Minibinder design against UPF0102 protein D7U36_12575

The target is D7U36_12575, a UPF0102 family protein from Propionibacteriaceae, and the sequence used may be one domain of it.

Target sequence: MSTGSADTRSLGRRGEDLAADYLERLGWRILDRNWRCSAGEVDLVAHDPGEDAVVLVEVKYRTGTGYGSPLEAITHTKRRHLRAVCGAWLRGHRAGLAAGTRVRVDALGIVKTPGRRAEFTHVRGLA

The starting design, a helical minibinder of 64 residues: NREREIKKREKQHEKLAKKNPKLKRDVEKLKREMKRKGLSPKEQRARLFRLYDAYLQEEFQKEQ

A model of the two together, with the target as the first chain:
């Protein structure tokens, strides 16, 4: 049954693809997408070469003419969950990281209004 | 491998600054500030990359 599941997944993939394009334009390398653990999930994992850091990136994508930053949807509870996901990621990947590699969480807000360019808000060090 | 990634990015940064006089001035200003403060090479790279990232964000925004 085509209930819009594909449409919903396509919209979510649209936001994630825009975020990946943005990060790659900065010269970051995408390491993983939709990484999951018992504590939760994160949209993207990337490497920031300037700071030699692995960055877990939470993406908030909004279409339309709504007001306010899409990042306002990142609640205190979500920040706590992202911190837990970051810890889990580090524990599972520590052996494969070069010594001294830092791990960080960022948020990336994207607003796409039809007929207009997408607008990006990048908050470094959310958790 | 990280060193190659960093050098590749720095080369791209040089090309960007050649095309953008304001960025070139901002980079020169930042370099003077960091020299005055005695920041380590790693700290200097992080700050420079962040400055270039801001300009790249603006360019990417305009292209979308």
């Amino acid at each position: 049954m085509s209930t819009g599941s594909a449409d919903t997944r396509s919209l979510g993939r649209r936001g994630e693809d825009l975020a990946a394009d943005y990060l790659e334009r900065l010269g970051w390398r995408i390491l993983d997408r939709n990484w999951r653990c018992s504590a939760g999930e994160v949209d993207l994992v990337a490497h920031d070469p300037g700071e030699d850091a692995v960055v877990l990136v939470e993406v908030k994508y909004r279409t339309g003419t709504g007001y306010g930053s899409p990042l306002e949807a990142i609640t205190h509870t979500k920040r706590r969950h992202l911190r837990a996901v970051c810890g889990a990621w580090l524990r599972g990947h520590r052996a494969g990281l070069a010594a001294g590699t830092r791990v960080r969480v960022d948020a990336l807000g994207i607003v796409k209004t039809p007929g207009r360019r997408a607008e990006f808000t990048h908050v470094r060090g959310l958790a | 491998n990280r060193e190659r990634e960093i050098k590749k990015r720095e080369k791209q940064h040089e090309k960007l600054a050649k095309k953008n006089p304001k960025l070139k001035r901002d980079v020169e200003k930042l370099k003077r500030e960091m020299k005055r403060k005695g920041l380590s090479p790693k700290e200097q790279r992080a700050r420079l990359f962040r400055l270039y990232d801001a300009y790249l964000q603006e360019e990417f925004q305009k292209e979308q």

The site spans a target helix bearing Asp21, Tyr22, Arg25 and Leu26, strand residues including Arg29, His47, Asp52, Phe120 and Arg124, and the loop at Pro49 and Gly50. The binder meets it with its first and third helices. Nothing here is measured: the structures are predicted, and a computed score of the interface decides each outcome. Every round modifies the current lead, which at first is the starting design.

Round 1. F60L + E63P is far inferior to the starting design by the score. In the lead, binder Phe60 rests against the target's Asp21, Tyr22, Arg25 and Phe120, while binder Glu63 forms a salt bridge with that same arginine. The variant cannot be placed reliably on the target. Leucine offers less surface than an aromatic ring, and proline removes the charge and may disturb the end of helix 3, so either swap could be responsible.

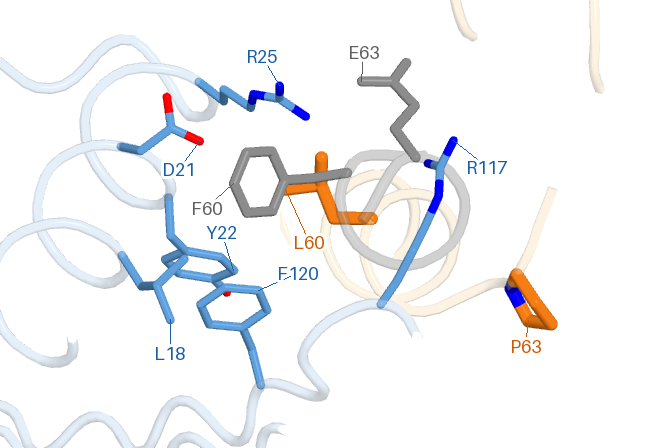
F60L + E63P near target Asp21, Tyr22, Arg25 and Phe120, with old side chains in gray, new ones in orange and target residues in blue. These views use one predicted model apiece and draw its polar contacts as dashes; the text goes by what most predictions agree on, which may be fewer bonds.

Round 2. R45H + F60Y also proves far inferior. Binder Arg45, in helix 3, only grazes target Pro49 and Gly50, and histidine shortens it and removes most of its charge. Tyrosine keeps the ring at binder position 60 and adds a hydroxyl. No dependable complex emerges to show why these modest changes cost so much.

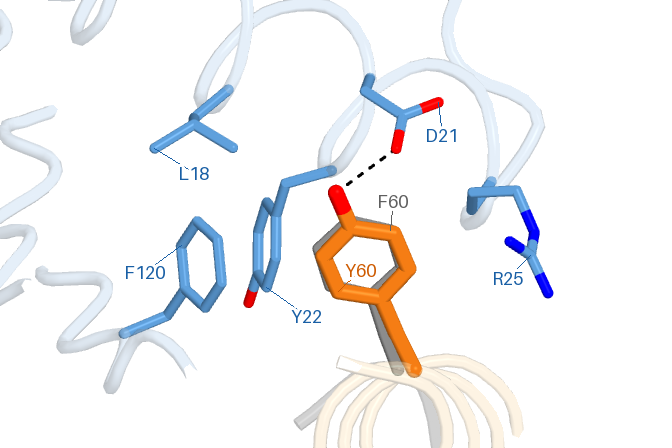
F60Y beside target Leu18, Asp21, Tyr22, Arg25 and Phe120.

Round 3. With K42A + Q61D, the score falls far below the lead's. Binder Lys42 merely brushes target Gly100, but binder Gln61 lies against target Glu119 and hydrogen bonds to the backbone of target Phe120. Aspartate is one carbon shorter and may not reach that backbone. This remains an inference, since the variant's placement is uncertain.

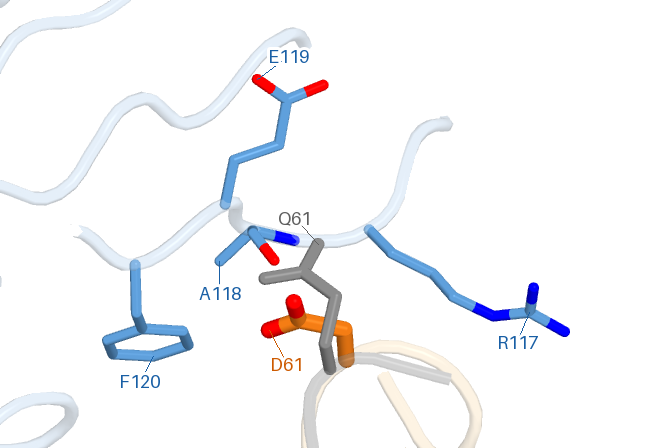
Q61D beside target Arg117, Ala118, Glu119 and Phe120.

Round 4. F60Y + Q61A comes out far inferior. Alanine has no side-chain group that could replace binder Gln61's hydrogen bond to target Phe120, which is a plausible cost. The tyrosine alters the neighbouring contact at the same time, however, and there is no trustworthy structure to tell the effects apart.

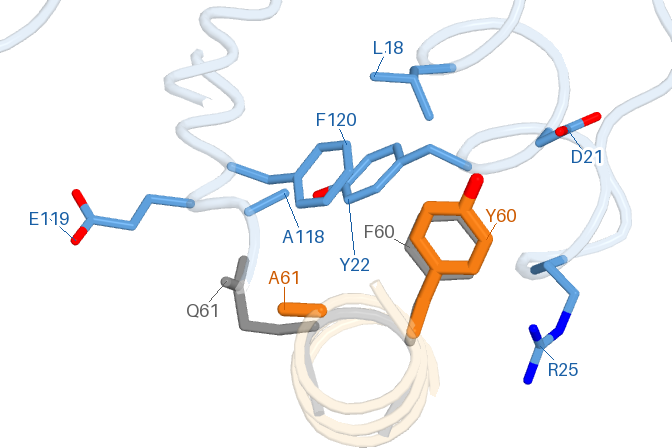
F60Y + Q61A near target Tyr22, Arg25, Glu119 and Phe120.

Round 5. R2F + Q44M is superior by the score and becomes the current lead. At the start of helix 1, binder Arg2 had a salt bridge with target Asp52 and a hydrogen bond to target Thr101. Phenylalanine trades these for packing against target Leu31 and His47. Binder Ile6 now meets target Pro49 and Asp52, and binder Arg45 bonds to the backbone of target Gly50. Two other hydrogen bonds go, from binder Glu5 to target His47 and from binder Gln57 to target Phe120. Better nonpolar packing may explain the gain, although Met44 could contribute indirectly: binder position 44 has no lasting target contact in either form.

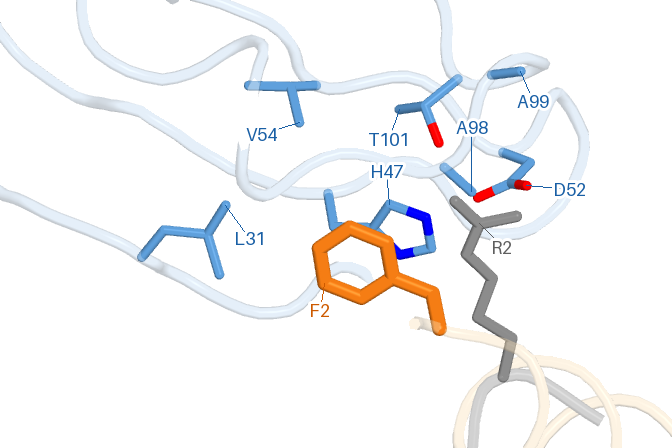
R2F among target Leu31, His47, Asp52 and Thr101.

Round 6. The score rates L56M + Q57N far inferior to the new lead. In helix 3, binder Leu56 touches target Leu26, and binder Gln57 both lies against target Tyr22 and hydrogen bonds to it. Methionine is more flexible than leucine, and asparagine holds its amide closer to the backbone than glutamine does. The variant finds no well-defined position, suggesting that this patch is sensitive to shape and reach.

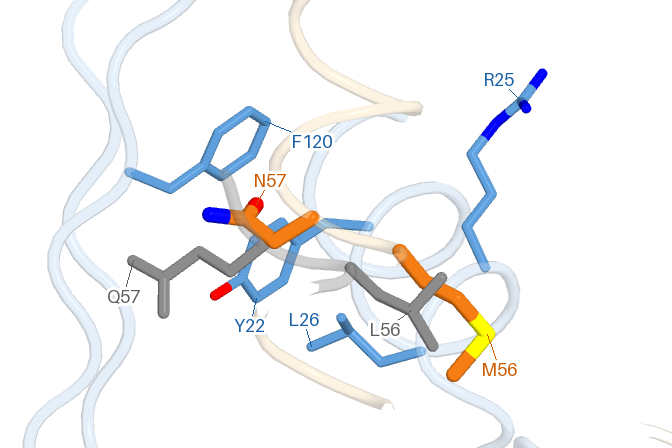
L56M + Q57N facing target Tyr22, Arg25, Leu26 and Phe120.

Round 7. F2L + Q61E is superior and takes over as the current lead. Binder Leu2 sits against target Pro49 and Asp52, where phenylalanine had met Leu31 and His47. Binder Gln61 had bonded to the backbones of target Ala118 and Phe120; glutamate, of the same length, keeps the Phe120 bond and lies against both residues. Its charge may also suit nearby target Arg117. Binder Gln57 regains its bond to target Phe120 and binder Lys62 meets target Arg117, while binder Ile6 and Phe49 lose contacts around the target's Pro49 loop. The credit belongs to the pair.

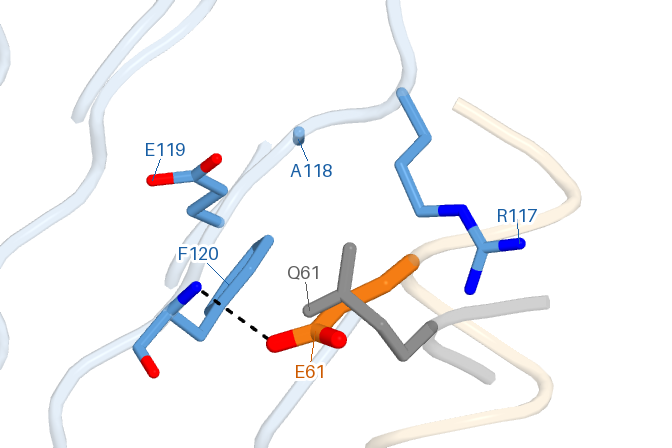
Q61E alongside target Arg117, Ala118, Glu119 and Phe120.

Round 8. L56F + E63G turns out far inferior. Binder Phe56 retains leucine's contacts with target Arg25 and Leu26 and extends to target Tyr22, so touching more residues is no guarantee of improvement. Glycine at binder position 63 gives up the salt bridge to target Arg25 and is a poor helix former. Those losses may outweigh the added contact, or the larger ring may itself fit badly.

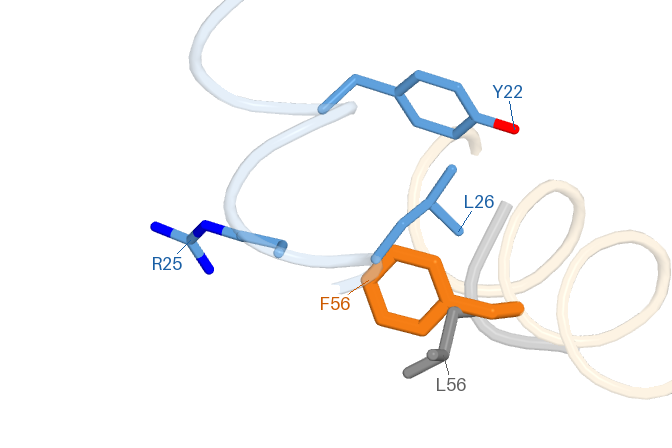
L56F against target Tyr22, Arg25 and Leu26.

Round 9. A46Y + D53M leaves the design far inferior by the score. Both lie in helix 3, where binder Ala46 only skims target Gly50 and Glu51, and binder Asp53 touches target Leu26 and pairs with target Arg124. Methionine cannot make that salt bridge, and tyrosine may be too bulky so close to the loop. Without a reliable model of the variant, both explanations are tentative.

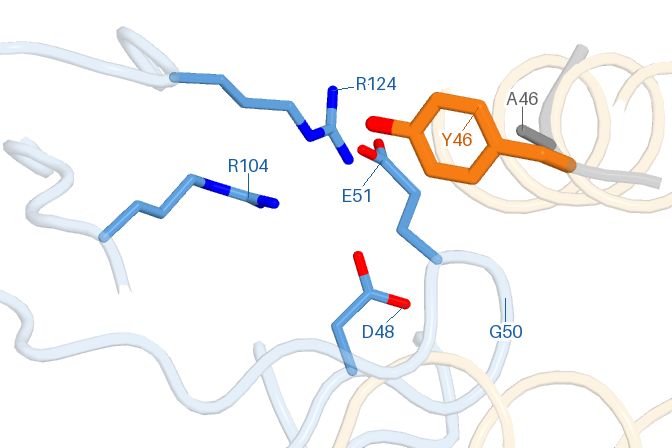
A46Y laid onto the earlier design's pose, near target Asp48, Gly50, Glu51 and Arg124.

Round 10. The pair R45Y + F49D is likewise far inferior. In the lead, binder Arg45 hydrogen bonds to the backbone of target Gly50, and binder Phe49 covers that glycine. The swaps replace a flexible donor with a stiff ring and put a negative charge beside an already acidic loop. The complex is no longer predicted with confidence, perhaps because both holds on the loop are disturbed.

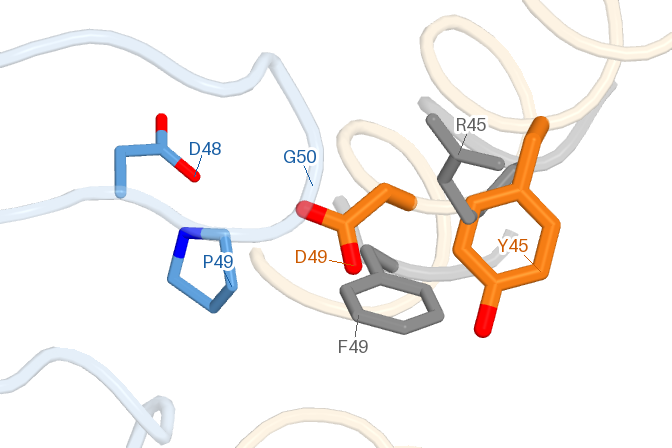
R45Y + F49D next to target Asp48, Pro49 and Gly50.

Round 11. R45K + E59F scores as far inferior. Lysine keeps the charge at binder position 45 but may not reproduce arginine's bond to target Gly50. Binder Glu59, in helix 3, has only a marginal contact with target Arg25, though phenylalanine removes a complementary charge there. The variant's binding mode is unresolved, and these few contacts do not clearly account for so large a drop.

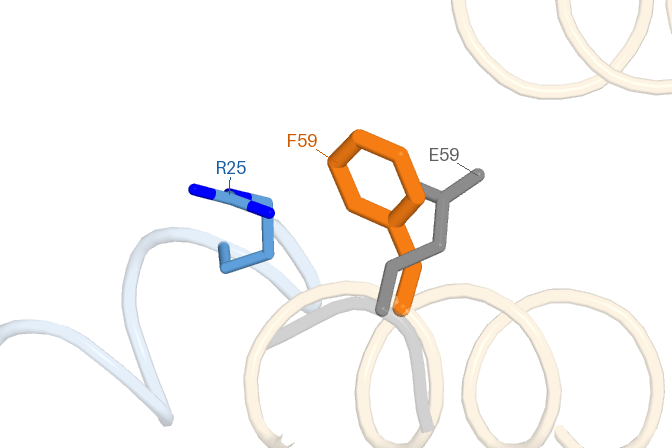
E59F laid onto the earlier design's pose, beside target Arg25.

Round 12. L2F + D26E is superior by the score, and both swaps are carried forward in the current lead. Binder Phe2 returns to target His47, and binder Ile6 now contacts target His47, Pro49 and Asp52, the last two previously met by binder Leu2. Helix 1 thus appears to cover the patch more fully. Binder position 26, in helix 2, stays clear of the target, but glutamate favors helices more than aspartate and may help the fold. Because round 7 improved with the reverse swap at position 2, phenylalanine is not established as better than leucine on its own.

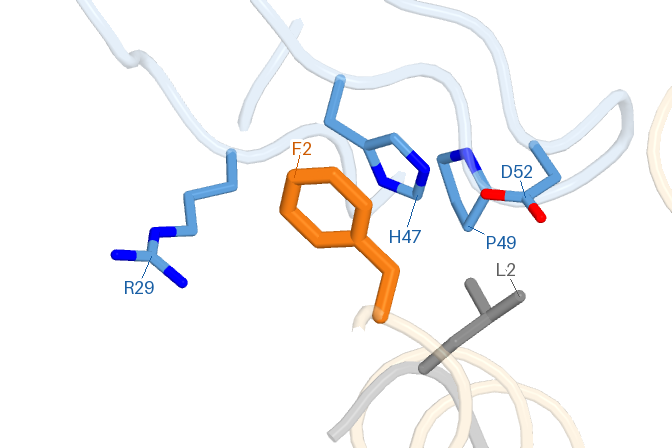
L2F near target Arg29, His47, Pro49 and Asp52.

Round 13. Q57M + E61Q is far inferior to this lead. Binder Met57 touches target Tyr22 and Leu26 but cannot make glutamine's hydrogen bonds to target Tyr22 and Phe120. Binder Gln61 also leaves target Phe120, bonding through its backbone to target Arg117. New contacts from binder Lys62 and Gln64 to that arginine come with the loss of its salt bridge to binder Glu58, and of packing by binder Leu56 and Phe60. Since Gln61 reached Phe120 in earlier leads, the missing amide at position 57 is the likelier cause.

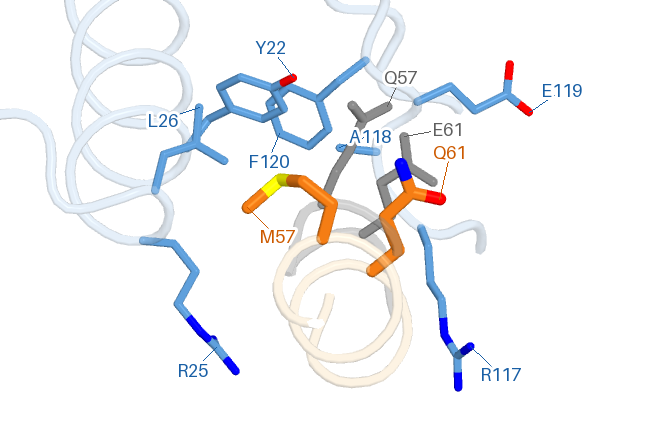
Q57M + E61Q near target Tyr22, Leu26, Arg117 and Phe120.

Round 14. For R9L + L23A, the score is again far inferior. Binder Arg9 reaches from helix 1 to hydrogen bond with the backbone of target Arg25 and Leu26, at the end of the target helix, and lies against target Gly27. Leucine cannot supply those bonds. Binder Leu23, in helix 2, sits away from the interface, but shrinking it could loosen the fold. No convincing complex is obtained.

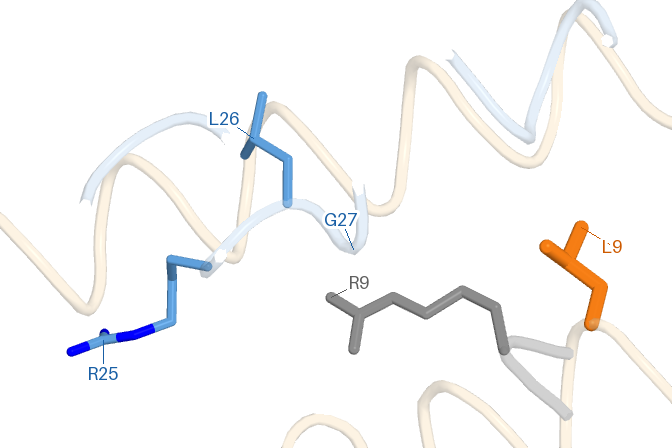
R9L laid onto the earlier design's pose, by target Arg25, Leu26 and Gly27.

Round 15. E59Q + F60M ends up far inferior. Binder Phe60 now spans target Leu18, Asp21, Tyr22, Arg25 and Phe120. Methionine keeps Tyr22 and Arg25 and picks up Leu26, but misses the other three. Binder Gln59 loses glutamate's faint contact with target Arg25, and the salt bridge from binder Glu58 to target Arg117 disappears, along with packing by binder Glu61 and Gln64. A flexible chain seems a poor substitute for the broad ring.

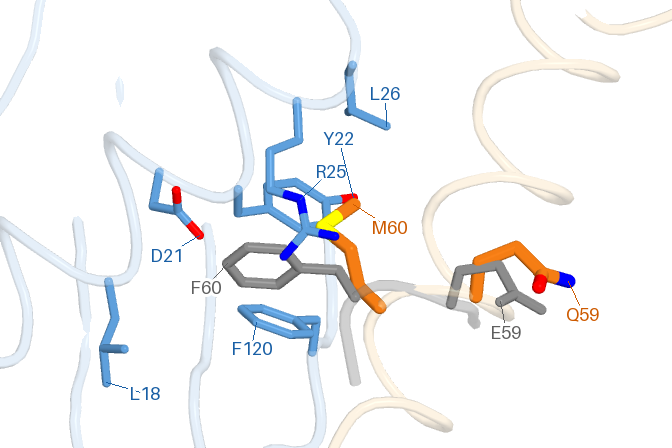
E59Q + F60M facing target Leu18, Asp21, Tyr22, Arg25 and Phe120.

Round 16. By the score, F2R + E61K is far inferior, and the variant has no credible placement. Arginine removes binder Phe2's ring from target His47, although the starting design tolerated arginine there. Lysine at binder position 61 cannot accept a hydrogen bond from the backbone of target Phe120 and brings positive charge toward target Arg117, making it the more suspect swap.

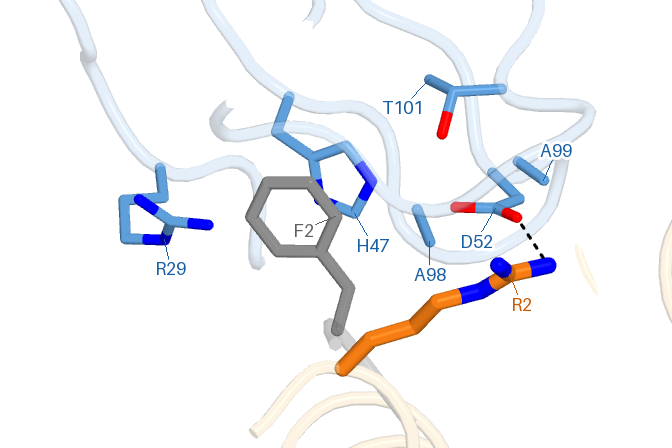
F2R near target Arg29, His47, Asp52 and Thr101.

Round 17. E5K + F60Y is about level with the current lead, which stays in place. In helix 1, binder Glu5 loses its salt bridge to target Arg29, and lysine lies against that arginine despite their matching charges. Binder Tyr60 preserves all of phenylalanine's contacts and adds a hydrogen bond to target Asp21. Either both swaps are tolerated or a gain offsets a loss. Tyrosine can evidently fit here, which shifts suspicion toward its partner swaps in rounds 2 and 4, though those used a different lead.

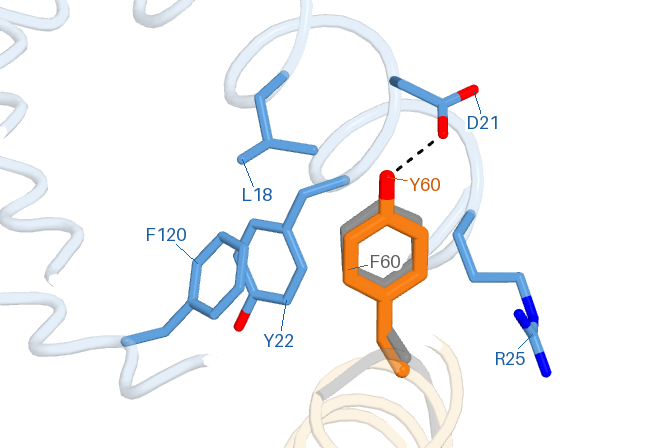
F60Y with target Leu18, Asp21, Tyr22, Arg25 and Phe120.

Round 18. F2S + F60Y is far inferior. Binder Tyr60 makes the same contacts as in round 17, which points toward the serine. Binder Ser2 hydrogen bonds to target Asp52, and binder Glu5 to target His47, but neither position 2 nor binder Ile6 now lies against that histidine. Binder Glu58 also loses its salt bridge with target Arg117. The new polar bonds apparently do not make up for the lost packing.

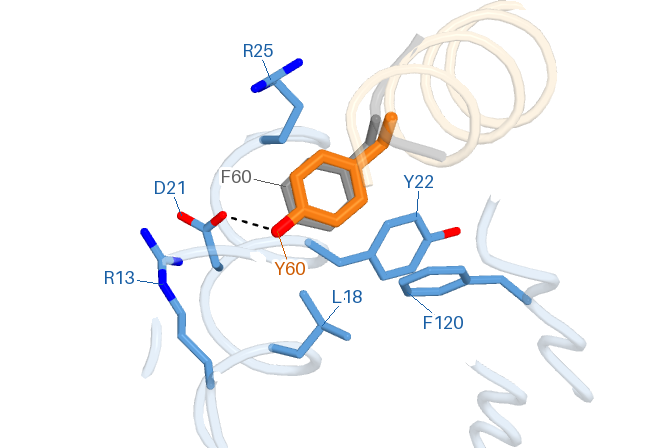
F60Y amid target Leu18, Asp21, Tyr22, Arg25 and Phe120.

Round 19. R50E + F60W is far inferior by the score. Binder Arg50, in helix 3, lies against target Arg124, so reversing its charge looks helpful, but glutamate would also be close to target Glu51, its salt-bridge partner in the starting design. Tryptophan may be too large for the space that binder Phe60 fills. The predicted complex is too uncertain to decide between them.

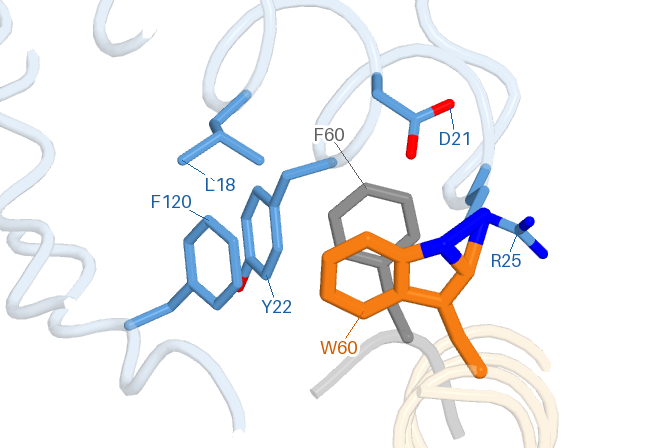
F60W beside target Leu18, Asp21, Tyr22, Arg25 and Phe120.

The best design overall comes from round 12 and carries R2F + D26E + Q44M + Q61E. It is far superior to the start by the score, and its interface is predicted with confidence.

Final sequence: NFEREIKKREKQHEKLAKKNPKLKREVEKLKREMKRKGLSPKEMRARLFRLYDAYLQEEFEKEQ

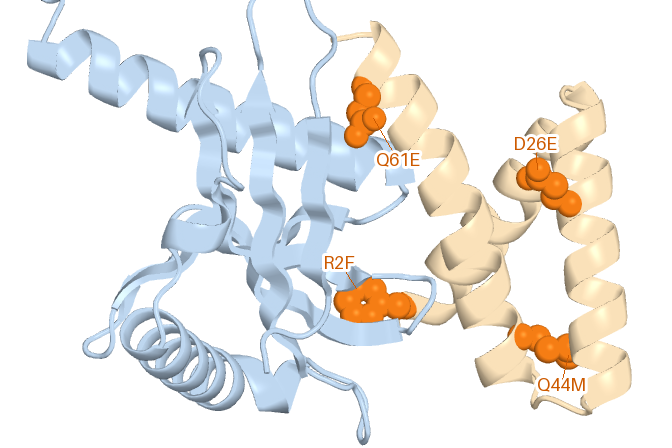
The whole final complex, with the target in pale blue, the binder in pale orange and side chains that differ from the start as orange spheres.

What the predictions favor on this target is packing at both ends of the site, supported by hydrogen bonds to the target's backbone. Since all swaps came in pairs, the preferences at single positions are inferred. In helix 1, they favor phenylalanine or leucine at binder position 2, with Ile6 alongside, to cover the patch around target His47, Pro49 and Asp52. Binder Arg9 supplies donors to the end of the target helix, whereas the salt bridge at binder Glu5 appears negotiable.

In helix 3, they favor phenylalanine, or possibly tyrosine, at binder position 60, against target Tyr22, Arg25 and Phe120. Glutamine at binder position 57 and glutamate or glutamine at 61 have the reach to bond with the backbone of target Phe120. The best design also keeps binder Leu56 on target Leu26, binder Arg45 and Phe49 at the Gly50 loop, and binder Asp53, Glu58 and Glu63 paired with target Arg124, Arg117 and Arg25 respectively. The predictions argue against serine at binder position 2, a shorter or nonpolar side chain at 57, leucine, methionine or tryptophan at 60, a short or positive residue at 61, and glycine or proline at 63.